# A nanobody against the helical surface of FliJ

The surface that this nanobody covered on FliJ, a flagellar protein from an Acidobacteriota bacterium, was largely helical, with aromatic and aliphatic side chains lying among polar ones. Nothing was tested in the laboratory: all structures and effects on binding were computed predictions.

Target sequence: MKKFKFKLQPVLKVRETRKKIAEKAVSVTQARLNKVDEEVEHIQSLKEQSFFFQKKGTQLGFWMELCENYRTGLKHQESKLLEQKNKLQNRLKVEKKELISKLTDEKVLNTLREAKLNEYLVEAEKEEQKEIEELDILKRGKK

Starting nanobody sequence: QVQLVESGGGLVQPGRSLRLSCAASGYISRLGPLAWYRQAPGKQRELVASINFDGYTMYADSVKGRFTISRDNGKNTVYLQMNSLKPEDTAVYYCNVIFPDYWGQGTQVTVSS

Computed backbone of the complex, before any changes:
Amino acid sequence: MKKFKFKLQPVLKVRETRKKIAEKAVSVTQARLNKVDEEVEHIQSLKEQSFFFQKKGTQLGFWMELCENYRTGLKHQESKLLEQKNKLQNRLKVEKKELISKLTDEKVLNTLREAKLNEYLVEAEKEEQKEIEELDILKRGKK
Amino acid sequence: QVQLVESGGGLVQPGRSLRLSCAASGYISRLGPLAWYRQAPGKQRELVASINFDGYTMYADSVKGRFTISRDNGKNTVYLQMNSLKPEDTAVYYCNVIFPDYWGQGTQVTVSS
Repeated sequence: MKKFKFKLQPVLKVRETRKKIAEKAVSVTQARLNKVDEEVEHIQSLKEQSFFFQKKGTQLGFWMELCENYRTGLKHQESKLLEQKNKLQNRLKVEKKELISKLTDEKVLNTLREAKLNEYLVEAEKEEQKEIEELDILKRGKK
Repeated sequence: QVQLVESGGGLVQPGRSLRLSCAASGYISRLGPLAWYRQAPGKQRELVASINFDGYTMYADSVKGRFTISRDNGKNTVYLQMNSLKPEDTAVYYCNVIFPDYWGQGTQVTVSS
């Protein structure tokens, strides 16, 4: 009985590799996006701390000016992060579409491989049964 | 926890310059504002200079034009360049993280003939 061999296995391996590359691209972009989200949340925390500090005590305008200019700087930093976030979100959208395409390509071949495996198993069972029947006939003939 | 370590203090003659450094260890937000304070014997601690992450600086009137605060965000280090020193500048100088409120141990600056 021959071992099962899937004739398109090299193509399947290529499709698996392409899928893994697409998965990695999505993962990297998502991680960058998560980092940007963390930085935006951190900026919000810093804004709150500046207001709490200012509210807690005031010193003849010095702290007011410090905190107001500080928050203006935070606003500029936040704007840059939101712009980066938008670019990463657009990139992620494209990368996810590519991943779906590669998943589909791989699934088509995996489905075909399962079908061929099933055909092989059915044929192997038929050959085994035929062999058993032939041996049985031979045993009876020699008796 | 955060630790702040000042250095660069010393004894100098009037009219001379000193450069103070403050190195932070532990986690400090790169976006937090940093400051230098000073405290002369028998006096209250006073703000000398502050610097925001974007480079915006503020100075006490008594040091404006003579002192320059700067920061290296890559190293979490803040500096105070003190030029044209006067005996009135004699104090212990402290590094401070404004949010949250962390302080160093201080470095002595003495300006005397």

Residues are numbered sequentially along each chain, not by an antibody scheme.

In the starting complex, CDR1 used S29 to hydrogen-bond to target H42, L31 to cover target I43 and L46, and P33 to meet target Y70. From CDR2, N52 and F53 also lay against target Y70, Y56 hydrogen-bonded to target E65 and N69, and M58 rested on target F62, E65 and L66. CDR3 contributed I98 and F99, and the framework reached target F62 and W63. Each new design was compared with the best so far, called the working design.

## The CDR loops

The first design combined N52F, M58P and I98G, which were expected to weaken the complex greatly. No reliable pose emerged, leaving only the old contacts to interpret. Binder M58 and I98 had both leaned on target L66. Proline restricts the backbone and glycine has no side chain, so that packing may have been lost.

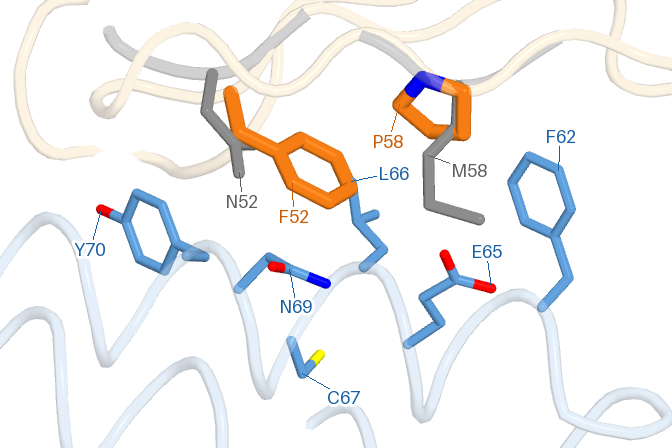
N52F and M58P, laid onto the earlier pose near target F62, L66 and Y70, with old side chains gray, new ones orange and target residues blue. Each close-up shows one of several predicted models, with close polar atoms joined by dashes; the text goes by what most predictions agree on, which may be fewer bonds.

Modeled next were S29T, L31P and I98F, and they appeared to impair binding severely. The variant could not be placed with confidence. Binder L31 had supplied both nonpolar packing and a backbone hydrogen bond to target Y70, and proline could have disturbed either, although its effect could not be separated from the other changes.

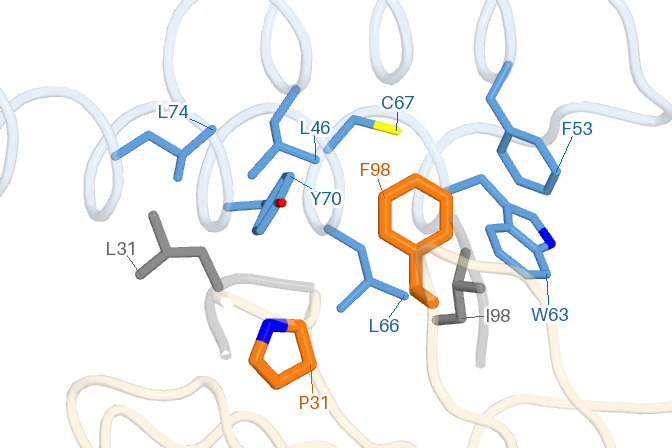
I98F and L31P, with target L46, F53, L66 and Y70.

Where Y27T, Y56R and I98N were made, predicted affinity fell steeply, and the pose was again uncertain. Binder Y27 had made no lasting contact. Likelier causes were the removal of binder Y56, with its hydrogen bonds, and the substitution of a polar amide for the isoleucine facing target F53 and L66.

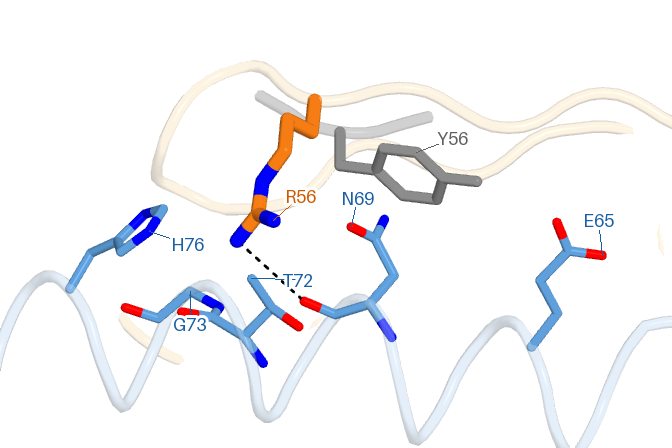
Y56R, with target E65 and N69.

Against the working design, the variant with F53L, Y56G and Y59A was predicted to bind far more weakly. Binder F53 had spanned target Y70, G73, L74 and Q77, whereas binder Y59 had only grazed target F62. Stripping aromatic rings from CDR2 plausibly removed much of its binding surface, but there was no dependable pose to confirm this.

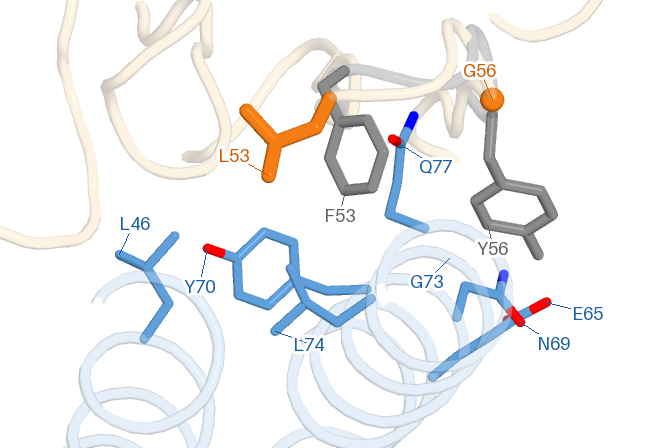
F53L and Y56G, with target E65, N69, Y70 and L74.

Together, S29R, L31K and F99T were expected to leave the complex much weaker. No trustworthy placement was found. Lysine brought a charge to a position that had faced target I43 and L46, and threonine was probably too small to replace a ring that had reached target Q49, S50, F53 and Y70. The starting sequence remained the working design.

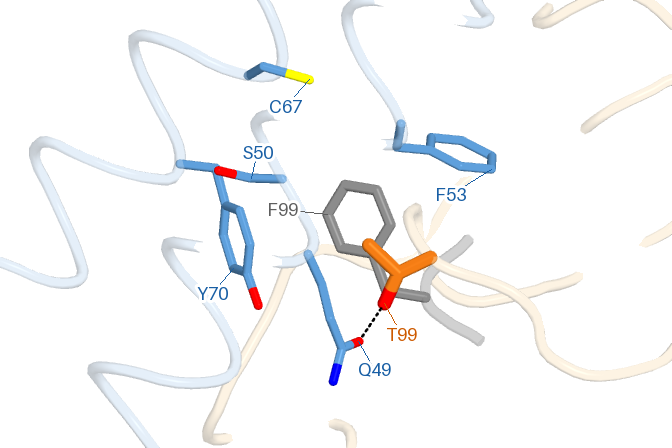
F99T, with target Q49, S50, F53 and Y70.

## The surface from target F62 to Y70

When G32R, S50F and M58G were modeled, they appeared to enhance binding, and all were carried forward. Binder G32 had only brushed target Y70, but arginine lay along target L46 and hydrogen-bonded to target Q49, using both its aliphatic stem and its polar tip.

Binder F50 took over the packing against target F62, E65 and L66 that M58 had provided, and glycine at 58 may have made room for the ring. In the framework, A60 now met target F62, and L47 gained a backbone hydrogen bond to target Q59. No single change could be given the credit.

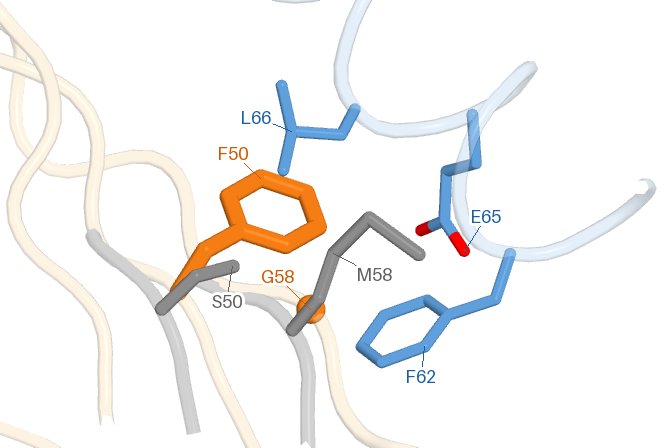
M58G and S50F, with target F62, E65 and L66.

With N52L, D54N and P100T added, predicted affinity climbed, and this became the working design. Binder L52 kept the contact with target Y70 and extended it to N69, as might suit a nonpolar side chain beside a ring. Binder N54 and T100 only skimmed the surface. Elsewhere, binder F99 gained target W63 and L66, while binder Y37 lost target W63 and binder I98 lost target F53, so some of the benefit may have been indirect.

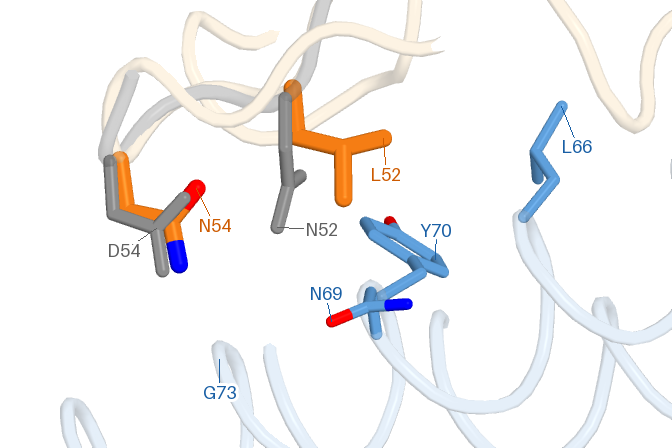
N52L and D54N, with target N69, Y70 and G73.

The variant with F50S, L52N and G58M, which restored the starting residues at those positions, was predicted to bind more weakly than the working design. Methionine regained its old contacts, but binder S50 held only target L66, and binder N52 only target Y70. Binder Y56 also lost its hydrogen bond to target E65. The patch seemed better served by the newer arrangement, which was kept.

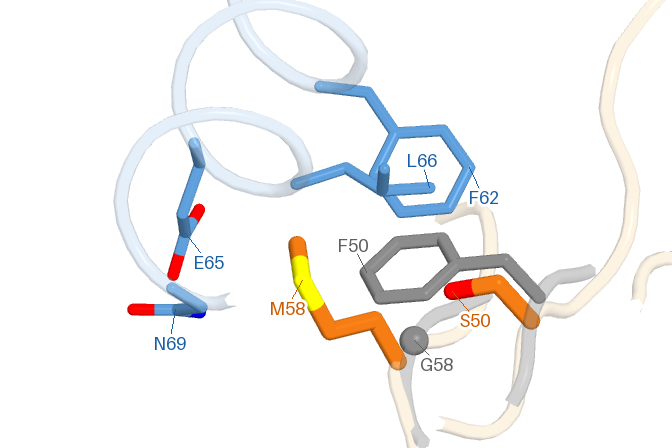
G58M and F50S, with target F62, E65 and L66.

## Binder positions 31 and 56

The changes L31F, Y56S and I98Y were expected to weaken the complex substantially. Binder F31 kept the leucine's contacts and added target L74 and Q77, and binder Y98 met target W63 and L66 as isoleucine had. Serine at 56, however, made no steady contact. Losing the hydrogen bonds to target E65 and N69, along with framework contacts to target Q59 and F62, probably outweighed the extra packing.

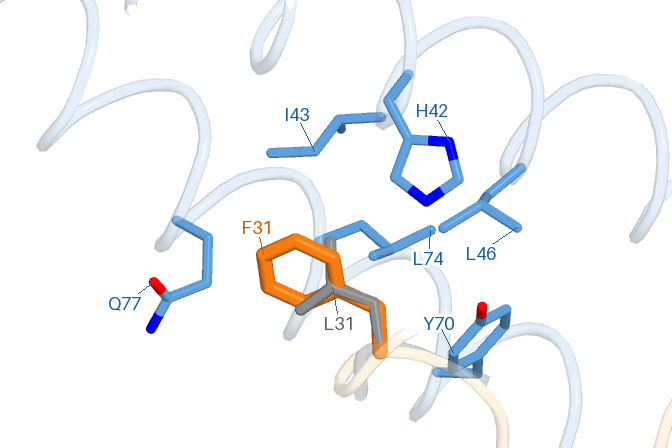
L31F, with target I43, L46, L74 and Q77.

A design with L31M, L52Y and Y56R was modeled, and binding appeared badly impaired. Binder M31 reached target Q77, and binder Y52 hydrogen-bonded to the backbone of target L66. Arginine at 56 might have seemed a natural partner for target E65, yet it only grazed target N69. Again, new contacts elsewhere apparently failed to make up for binder Y56, and the working design stood.

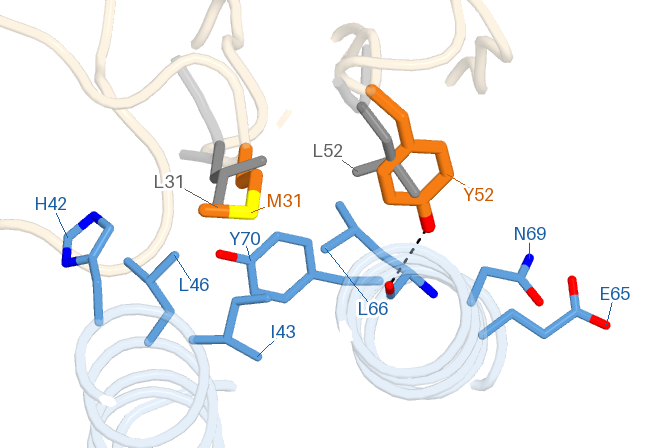
L31M and L52Y, with target I43, L46, L66 and Y70.

## Binder position 50 and the surrounding loops

Where F50S, G58M and T100N were introduced, computed affinity slipped. Binder M58 covered target F62, E65 and L66, while binder S50 retained only L66, and binder N100 lost a faint contact with target F53. Because binder L52 remained this time, the result suggested that it could not by itself offset a return to serine and methionine.

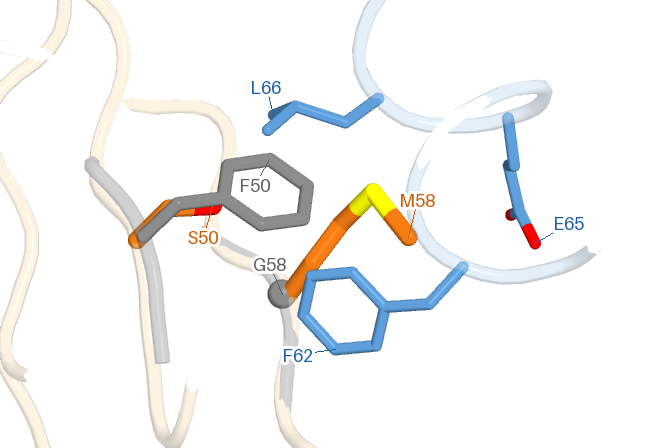
F50S and G58M, with target F62, E65 and L66.

Compared with the working design, the R32H, F50S and T100K variant was predicted to bind less tightly. Histidine, shorter than arginine, lost the hydrogen bond to target Q49 and only brushed target L46. Serine gave up target F62 and E65, and lysine found no steady partner. Both CDR1 and CDR2 had lost contacts, and either could have contributed.

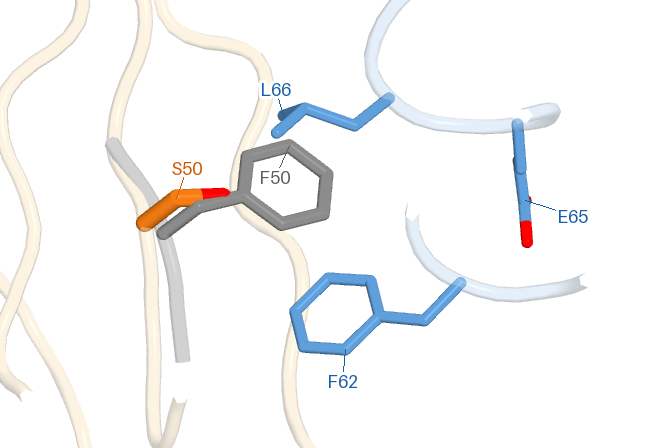
F50S, with target F62, E65 and L66.

The combination of F50S, N54D and T100N was expected to weaken the complex. Binder position 54 stayed in marginal contact with target G73, and position 100 had little to lose. The clearest difference was at binder position 50, where serine again fell short of target F62 and E65, with no methionine at 58 to fill in. This pointed to the ring without isolating it.

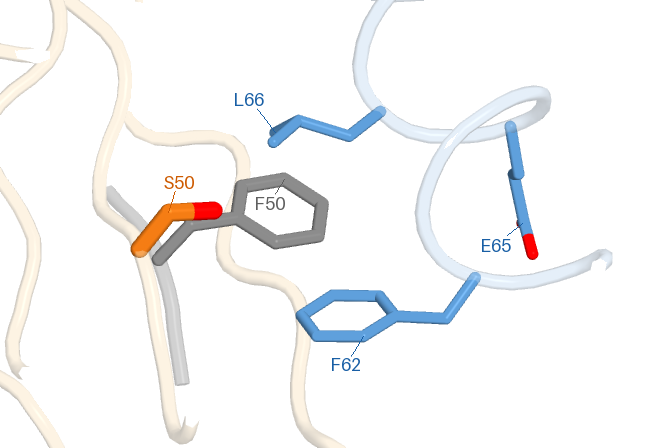
F50S, beside target F62, E65 and L66.

Modeled together, R32E, P33L and F50S appeared to impair binding greatly. Glutamate lost the arginine's bond to target Q49, and serine shed the same packing as before. Binder L33 still met target Y70, but CDR1 seemed to shift, gaining target Q77 while binder S29 stopped packing against target H42. Removing the proline may have loosened the loop. None of these serine designs was kept.

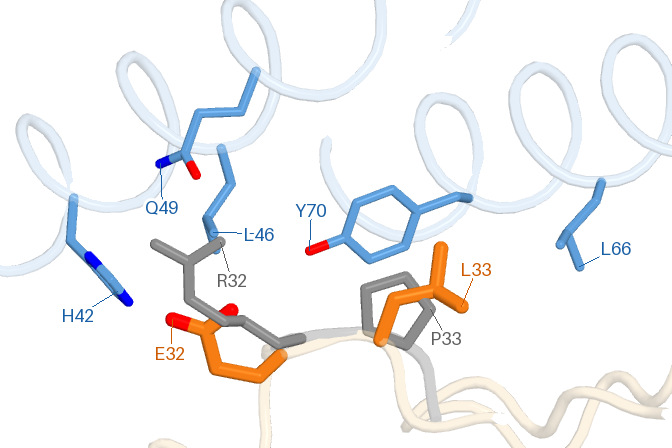
R32E and P33L, with target L46, Q49 and Y70.

## CDR1 and CDR2 around target Y70

Where L31K, P33G and T100K were made, predicted affinity declined, and the changes were set aside. The nanobody adopted a different pose. Binder K31 left target I43, L46 and Y70 to hydrogen-bond to target H42, and the backbones of binder K31 and G33 bonded to target Q49. These polar contacts seemed a poor exchange for the nonpolar fit of leucine and proline.

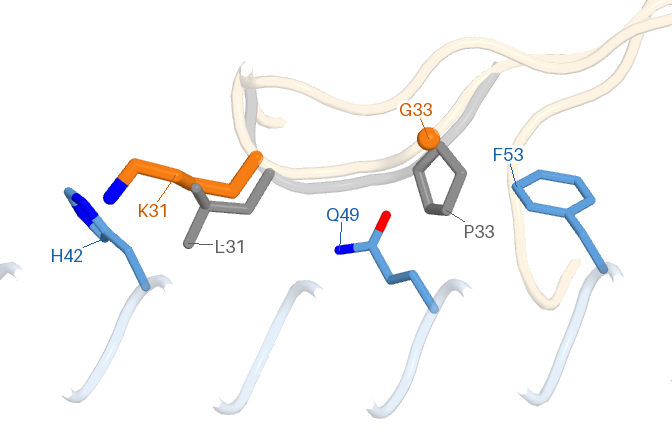
L31K and P33G, with the old binder laid onto the new pose near target H42, Q49 and F53.

Set against the working design, the L52S, N54D and G58M variant was predicted to bind more weakly. Binder S52 scarcely reached target Y70, and D54 remained peripheral. As methionine returned to target F62, E65 and L66, binder F50 lost its hold on F62 and E65, suggesting that large side chains at binder positions 50 and 58 competed for the same surface.

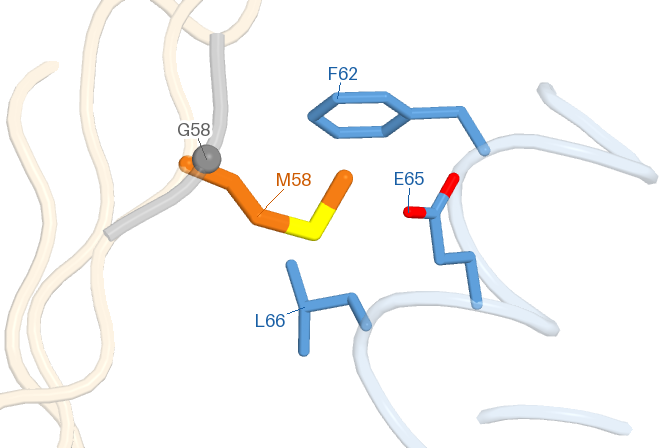
G58M, with target F62, E65 and L66.

## The interface as a whole

The best design overall was the seventh, carrying G32R, S50F, N52L, D54N, M58G and P100T. It was predicted to bind far better than the starting nanobody, although confidence in its modeled interface was only moderate.

Final sequence: QVQLVESGGGLVQPGRSLRLSCAASGYISRLRPLAWYRQAPGKQRELVAFILFNGYTGYADSVKGRFTISRDNGKNTVYLQMNSLKPEDTAVYYCNVIFTDYWGQGTQVTVSS

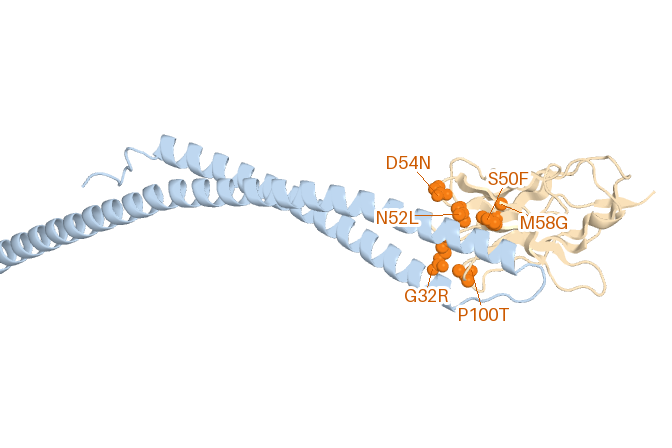
The final complex, with the target pale blue, the binder pale orange and the side chains that differ from the start as orange spheres.

The predictions favored broad nonpolar coverage of this target, supported by well-placed hydrogen bonds. In CDR2, that meant phenylalanine at 50 over target F62 and L66, glycine leaving room at 58, leucine at 52 and phenylalanine at 53 against target Y70, and tyrosine at 56 bonding to target E65 and N69. In CDR1, it meant leucine at 31, proline at 33, and an arginine at 32 long enough to reach target Q49, with S29 retained at target H42. In CDR3, hydrophobic I98 and F99 covered target W63 and L66. Binder positions 54 and 100 made little direct contact.

Since changes always came in groups, these preferences were inferences. The predictions disfavored designs that replaced binder Y56, shrank binder F50 or crowded it with methionine at 58, or put small, polar or charged residues in place of the binder's L31, I98 or F99.